# Antibody Fv designs against a DUF493 domain-containing protein

The target was a DUF493 domain-containing protein from Flavobacteriales, possibly a single domain of a longer protein. Its binding site combined strands, loops and helices, with nonpolar side chains lying among acidic ones.

Target sequence: MEEFEGLKVQLEQTDFPQVYFFKFIVPNKNDNVARVSALYSSDTQVQMKPSSSGKFISMSAKQVMLSADEIISIYKKASAIEGIISL

Starting Fv: VH: QVQLQQSGPELVRPGASVKMSCKASGYTLTGQFIHWVKQRPGQALEWIGMINLDDGISTLNQKFRGKATLNVDKSSNTAYMQLSSLTSEDSAVYYCARLRRSTAYWGQGTTLTVSS VL: DIQMTQSPASLSASVGETVTITCRASENIKYLLTWYQQKQGKSPQLLVYNAKKLKEGVPSRFSGSGSGTQFSLKINSLQPEDFGGYFCQHSYSSPITFGGGTKLEVK

In silico complex, binder last:
């Protein structure tokens, strides 16, 4: 069973390079912020917004991506983070 | 048709900085990424990074972090690259390029000579 | 980083001969491989994209092959204008990297 196959097919119909917008929601723990930030190149600016309860952090970034597989790799690595929501 | 016009040759001393330009023109200018590439004789070409002309979002090869800075002026459709703390290792021809799956447009190159 | 290993580094051949240049990627790049020709002192010119597809206007004596990690550029029946530099490039992931190049010289 191929994870992300539908997204990959959609992305392969788009032009590259492209600016891709990533948004993740993680439980509010220090290591989760660092783990999500590490998904991106060091040039990428990451914006963070805690939930009103403070229990979760919304993390957004725009990064230039060269291929559909490069984008899918980010989602696969993110999926290893317990409690992450990919938006 | 896309054309990339680069600024003229530069002769500079070690320790200085230099800023090069790459002006894009042609019918398909929107949504364009400009890549920067270094070429020294006898060595493989090195990718420095790329920048989106529309919004200035860029990525840089880690090898050039602290050496190269990429910027754009959207109003003139011009990309800029600044190289800092120049040494003889920075002497090269520098190309800007628009690199897509089925097309590639390269500027004419800017020769940089760093001489004591 | 994905390393592109190109061979040979230089090649001597006569007009009318057939030559083959190879690139190997250190990781699977699927078909995202481009071949360029570069004459001394000039900008690179695209020959083949997506490993096998010839750019419009490039003579049919040029052909590309391969996928994954092994790629070749073949030039059938060399013409005088074919002598010069050749190199490959991948665009699979950041950073983009290039083969070390091949200098094709007249024998």
């Amino acid at each position: 069973m191929e994870e992300f196959e539908g997204l990959k097919v959609q992305l392969e119909q788009t032009d590259f390079p492209q600016v891709y917008f990533f948004k993740f929601i993680v439980p509010n723990k220090n290591d989760n912020v660092a783990r999500v930030s590490a998904l991106y190149s060091s040039d990428t600016q990451v914006q963070m917004k805690p939930s009103s309860s403070g229990k979760f952090i919304s993390m957004s970034a725009k990064q230039v991506m060269l291929s559909a597989d490069e984008i899918i790799s980010i989602y696969k690595k993110a999926s290893a983070i317990e409690g992450i929501i990919s938006l | 048709q896309v054309q990339l016009q680069q600024s003229g040759p530069e002769l500079v001393r070690p320790g200085a900085s230099v800023k090069m330009s790459c002006k894009a023109s042609g019918y398909t200018l929107t949504g364009q990424f400009i890549h920067w590439v270094k070429q020294r004789p006898g060595q493989a070409l090195e990718w420095i990074g790329m920048i989106n002309l529309d919004d200035g979002i860029s990525t840089l090869n880690q090898k050039f972090r602290g050496k190269a800075t990429l910027n754009v002026d959207k109003s003139s459709n011009t990309a800029y690259m600044q190289l800092s703390s120049l040494t003889s290792e920075d002497s090269a021809v520098y190309y800007c390029a628009r690199l897509r799956r089925s097309t590639a447009y390269w500027g004419q190159g800017t020769t940089l000579t760093v001489s004591s | 980083d994905i390393q592109m290993t190109q061979s040979p580094a230089s090649l001597s051949a006569s007009v009318g001969e057939t030559v083959t240049i190879t690139c190997r990627a250190s990781e699977n790049i699927k078909y995202l491989l481009t071949w360029y020709q570069q004459k001394q002192g000039k900008s690179p010119q695209l020959l083949v994209y997506n490993a096998k597809k010839l750019k419009e206007g490039v003579p049919s004596r040029f052909s590309g092959s391969g996928s994954g990690t092994q790629f070749s550029l073949k030039i059938n029946s060399l013409q005088p204008e074919d002598f010069g530099g050749y190199f490959c490039q991948h665009s699979y992931s950041s950073p983009i990297t290039f083969g070390g190049g091949t200098k094709l010289e007249v024998k």

All structures and changes in binding described here were computational predictions, and none was observed experimentally. Numbering is sequential along each chain. Antibody residues are marked HC (heavy chain) or LC (light chain), and unmarked residues belong to the target.

In the starting model, the heavy chain covered P17, Q18, V19, K62, V64 and L66 and formed salt bridges with D15 and D43. The light chain met L66, S67, D69 and E70. Each design was built on and compared with the parent sequence, meaning the best one up to that point.

## The light-chain loops and neighbouring heavy-chain positions

The first design combined HC M50F, HC R101T and LC Y92I, and the modelled interface deteriorated sharply. In CDR-L3, isoleucine kept the backbone hydrogen bond to S67 but had no hydroxyl to bond with D69. HC F50 retained methionine's contacts with P17, V64 and L66, while HC T101 lost a marginal contact with F16. The missing D69 bond was a plausible cause, although it was not tested alone.

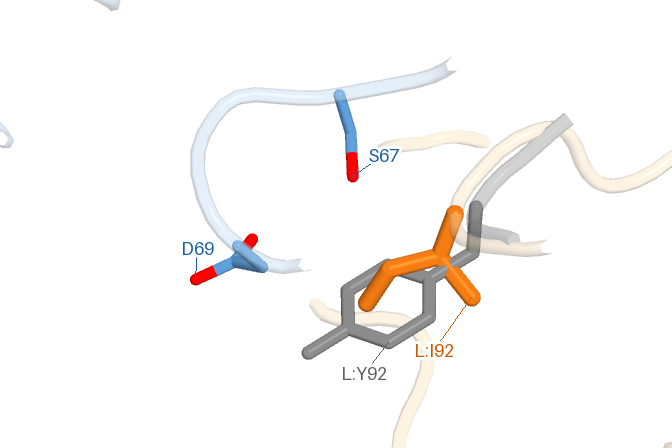
LC Y92I is shown with target S67 and D69, with the old side chain gray, the new one orange and target residues blue. These views use one predicted model apiece and draw its polar contacts as dashes; only those that persist from model to model count as bonds in the text.

With LC K30Y and LC S94Y, the modelled interface also deteriorated greatly. The complex could not be placed reliably, so the new contacts were unknown. In the parent sequence, LC K30 of CDR-L1 formed a salt bridge with D69, which tyrosine cannot do, and LC S94 bonded to E70 through its backbone.

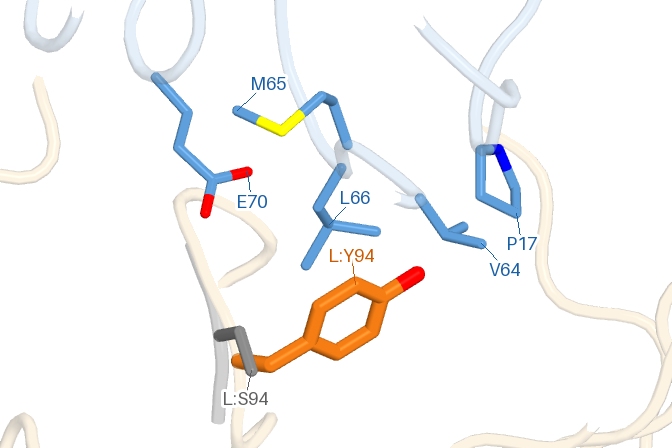
LC S94Y is shown with target P17, V64, M65, L66 and E70.

Pairing HC R101P with LC Y92H made the modelled interface deteriorate. Histidine preserved tyrosine's interactions with S67 and D69, and proline grazed F16 as arginine had. The contacts therefore offered no explanation, although proline may have constrained CDR-H3.

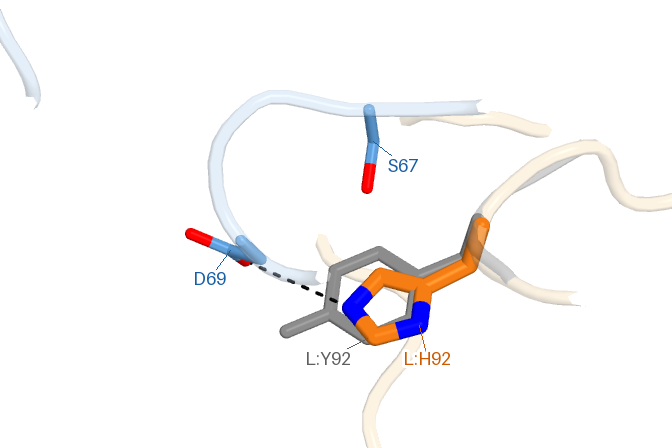
LC Y92H is shown with target S67 and D69.

HC M50F, HC T59N and HC R101E together caused a large deterioration of the modelled interface. No dependable binding orientation emerged. HC M50 had rested on P17, V64 and L66, whereas the other replaced residues had been peripheral. A rigid ring at HC 50 or a negative charge facing this acidic site may have been unfavorable.

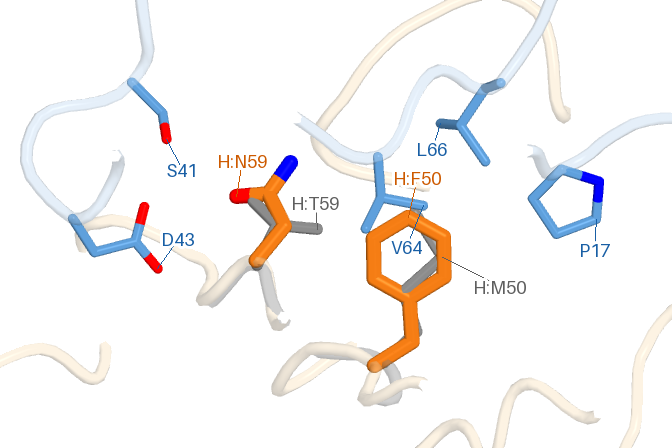
HC M50F and HC T59N are shown with target P17, S41, D43, V64 and L66.

After HC R101H and LC S93T, the modelled interface was essentially unchanged. Histidine lay against F16 and S67 and hydrogen-bonded to the L66 backbone, where arginine had only brushed F16. Threonine kept serine's contact with E70. The added contacts brought no net predicted benefit in this pairing.

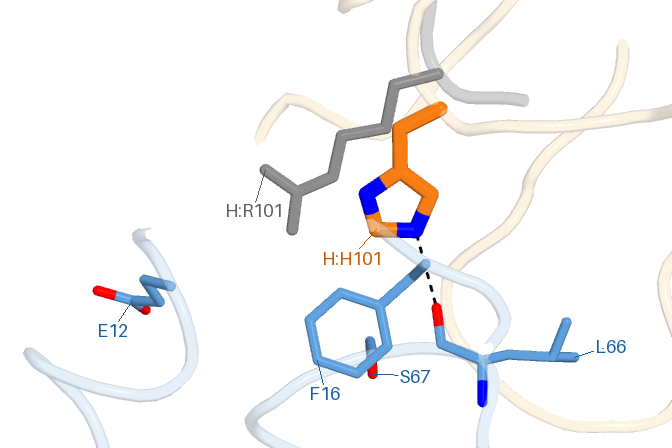
HC R101H is shown with target E12, F16, L66 and S67.

## CDR-H1, CDR-H2 and CDR-L3 around the target strands

The next design carried HC F33Y, LC S93G and LC S94K, and its modelled interface deteriorated markedly. Lysine added a salt bridge with E70, a bond to the V64 backbone and contact with L66. However, HC Y33 lost Q18 and V19, glycine largely withdrew from E70, and LC Y92 lost its D69 hydrogen bond. These losses may have outweighed the new charge pair.

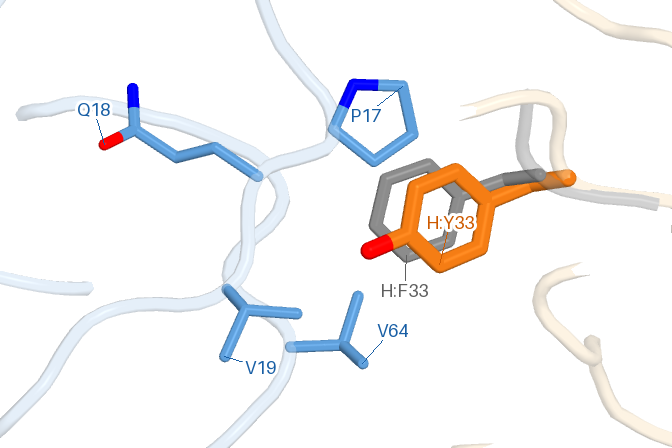
HC F33Y is shown with target P17, Q18, V19 and V64.

HC N52Y, HC S58L and LC L32A left the modelled interface about level. In CDR-H2, the larger tyrosine and leucine turned glancing contacts into packing against V19 and D43, respectively. Alanine gave up a faint contact with S67. Small gains and losses may have cancelled.

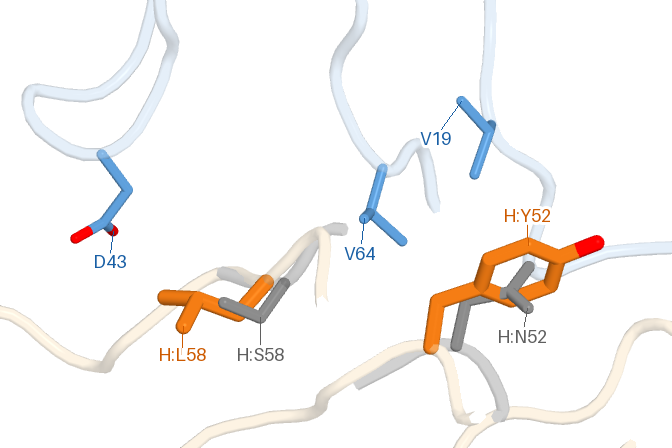
HC S58L and HC N52Y are shown with target V19, D43 and V64.

The modelled interface deteriorated with HC I57Q, HC S58H and LC S94F. Glutamine exchanged packing against V19 and K62 for a bond to the K62 backbone, and histidine bonded to D43. Phenylalanine reached V64, M65 and L66, while HC M50 lost P17 and L66. The new interactions apparently did not compensate for the disturbed nonpolar packing.

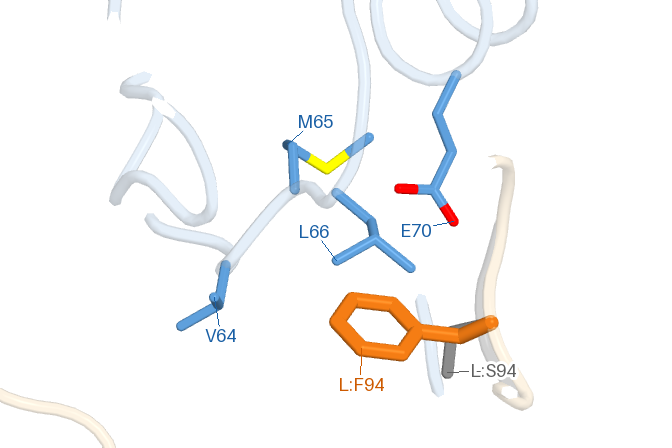
LC S94F is shown with target V64, M65, L66 and E70.

Combining HC F33Y with LC Y92F led to a steep deterioration of the modelled interface. This time HC Y33 kept the phenylalanine contacts and added a bond to the V19 backbone. LC F92, lacking the hydroxyl, lost the D69 hydrogen bond, and HC L60 lost its backbone bond to D43. Either replacement could have been responsible.

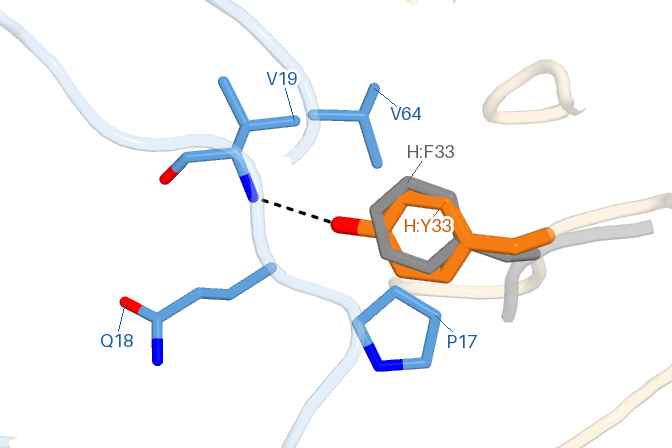
HC F33Y is shown with target P17, Q18, V19 and V64.

HC F33L alone improved the modelled interface, and this design became the parent sequence. In CDR-H1, leucine kept P17 and V64 but released Q18 and V19, and HC M50 lost P17. The contacts did not explain the gain, but a smaller aliphatic side chain may have fitted this nonpolar patch more easily than a ring.

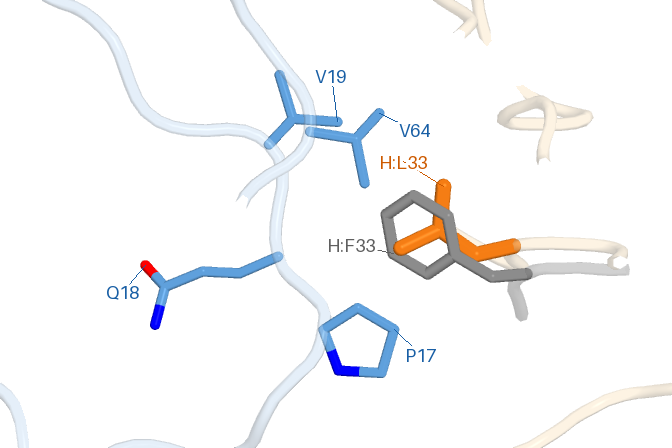
HC F33L is shown with target P17, Q18, V19 and V64.

## The D15–P17 loop and the L66–E70 segment

With HC R100N, LC S91N and LC Y92D, the modelled interface deteriorated. Neutral HC N100 still touched D15 but could not form arginine's salt bridge. LC D92 kept the backbone bond to S67 and lost D69, which it would be expected to repel. LC N91 remained peripheral. Poorer charge complementarity was a likely reason.

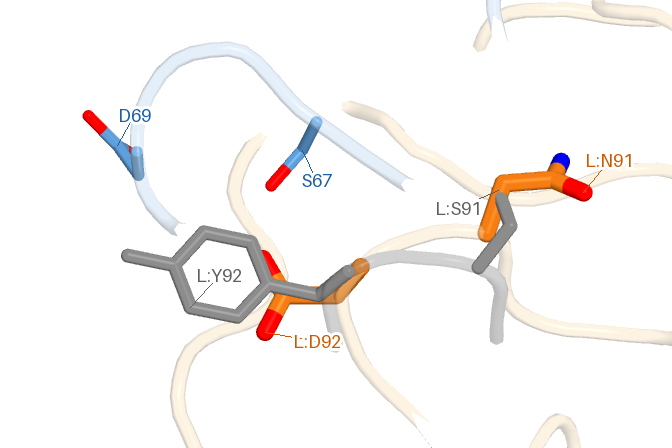
LC Y92D and LC S91N are shown with target S67 and D69.

HC S58L with HC R101H improved the modelled interface, and both were carried forward. Leucine again lay against D43. Where arginine had packed against F16, histidine contacted both F16 and S67 and bonded to the backbones of F16 and L66, plausibly tying these target segments to CDR-H3. Each replacement had appeared earlier in a neutral design, so the benefit could not be assigned to either and may have depended on context.

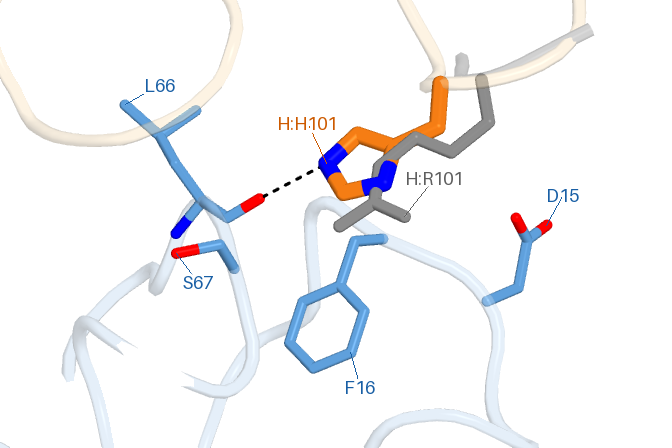
HC R101H is shown with target D15, F16, L66 and S67.

HC L33I, LC K30R and LC Y31K brought an improvement in the modelled interface and gave the next parent sequence. Isoleucine regained Q18 while holding P17 and V64, and HC I57 picked up Q63. Arginine maintained the D69 salt bridge, still near the like-charged K8. LC 31 made no persistent contact before or after, although lysine's charge may have suited the acidic target. The individual contributions were unresolved.

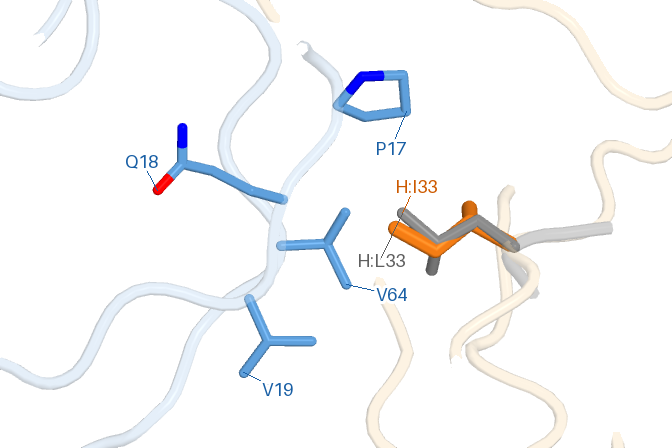
HC L33I is shown with target P17, Q18, V19 and V64.

A design with HC R100M, HC H101V and LC S94R showed a deterioration of the modelled interface. LC R94 gained a salt bridge with E70, a bond to Q63 and contact with L66. Methionine, however, lost the D15 salt bridge and a bond to the P17 backbone, valine kept only F16 packing, and LC Y92 lost its D69 bond. Losing the polar anchors of CDR-H3 probably contributed.

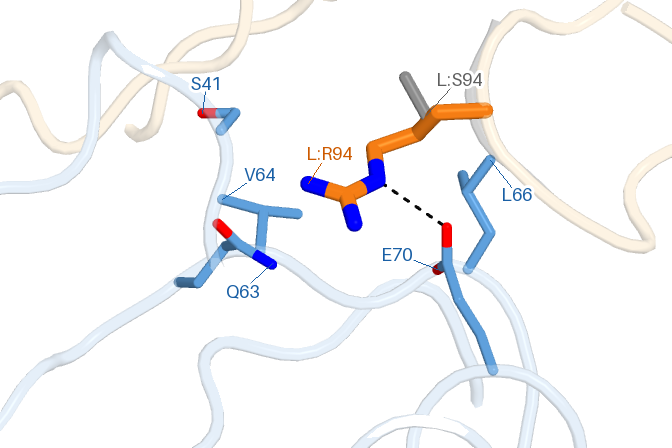
LC S94R is shown with target S41, Q63, V64, L66 and E70.

Introducing HC L99D and LC S91R caused the modelled interface to deteriorate. Both positions had been marginal; now aspartate pressed against P17 and arginine bonded to the F16 backbone. Meanwhile HC R100 lost its D15 salt bridge and P17 backbone bond, suggesting that the new charges had disrupted an existing anchor.

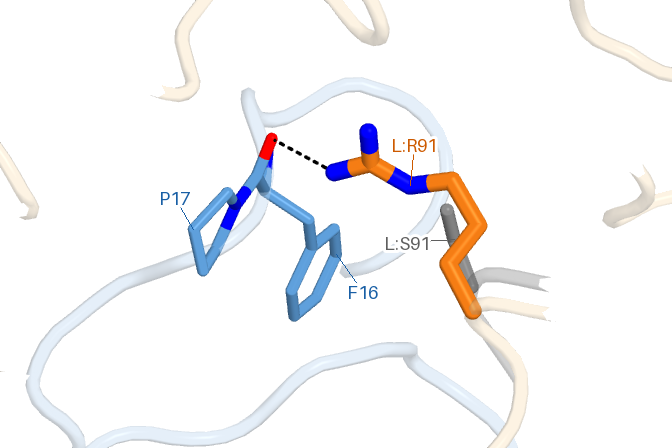
LC S91R is shown with target F16 and P17.

## The resulting complex

The best design overall carried HC F33I, HC S58L, HC R101H, LC K30R and LC Y31K. Its modelled interface was confidently predicted and greatly improved over the start.

Final Fv: VH: QVQLQQSGPELVRPGASVKMSCKASGYTLTGQIIHWVKQRPGQALEWIGMINLDDGILTLNQKFRGKATLNVDKSSNTAYMQLSSLTSEDSAVYYCARLRHSTAYWGQGTTLTVSS VL: DIQMTQSPASLSASVGETVTITCRASENIRKLLTWYQQKQGKSPQLLVYNAKKLKEGVPSRFSGSGSGTQFSLKINSLQPEDFGGYFCQHSYSSPITFGGGTKLEVK

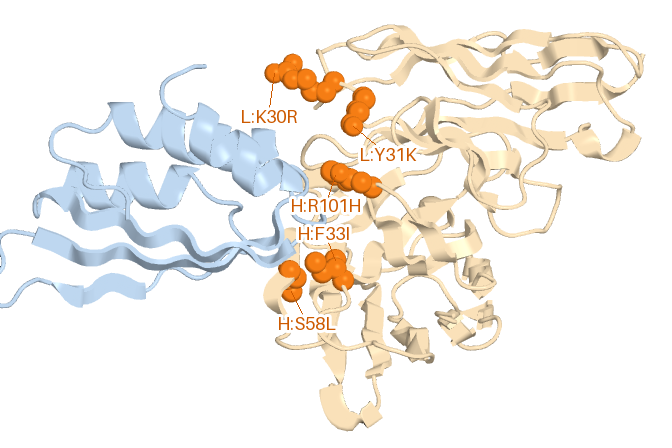
The whole final complex is shown with the target pale blue, the binder pale orange and side chains that differ from the start as orange spheres.

## What the target favored

The predictions favored nonpolar coverage of P17, V64 and L66, with leucine or isoleucine at HC 33, supported by HC M50 and LC I96. They also favored positive partners for the acidic residues: HC R100 for D15, framework HC R65 for D43, and lysine or arginine at LC 30 for D69. LC Y92 supplied a further hydrogen bond to D69. HC H101, bridging F16 and L66, was favored together with HC L58 beside D43, and HC I57 and a small LC S94 were retained.

The predictions argued against removing the LC Y92 hydroxyl or the HC R100 charge, and against tyrosine at HC 33, phenylalanine at HC 50, bulky residues at LC 94 and added acidic side chains. Each of these appeared only in combination, so the cautions remain inferences. Overall, new contacts were not predicted to help when established anchors were lost in exchange.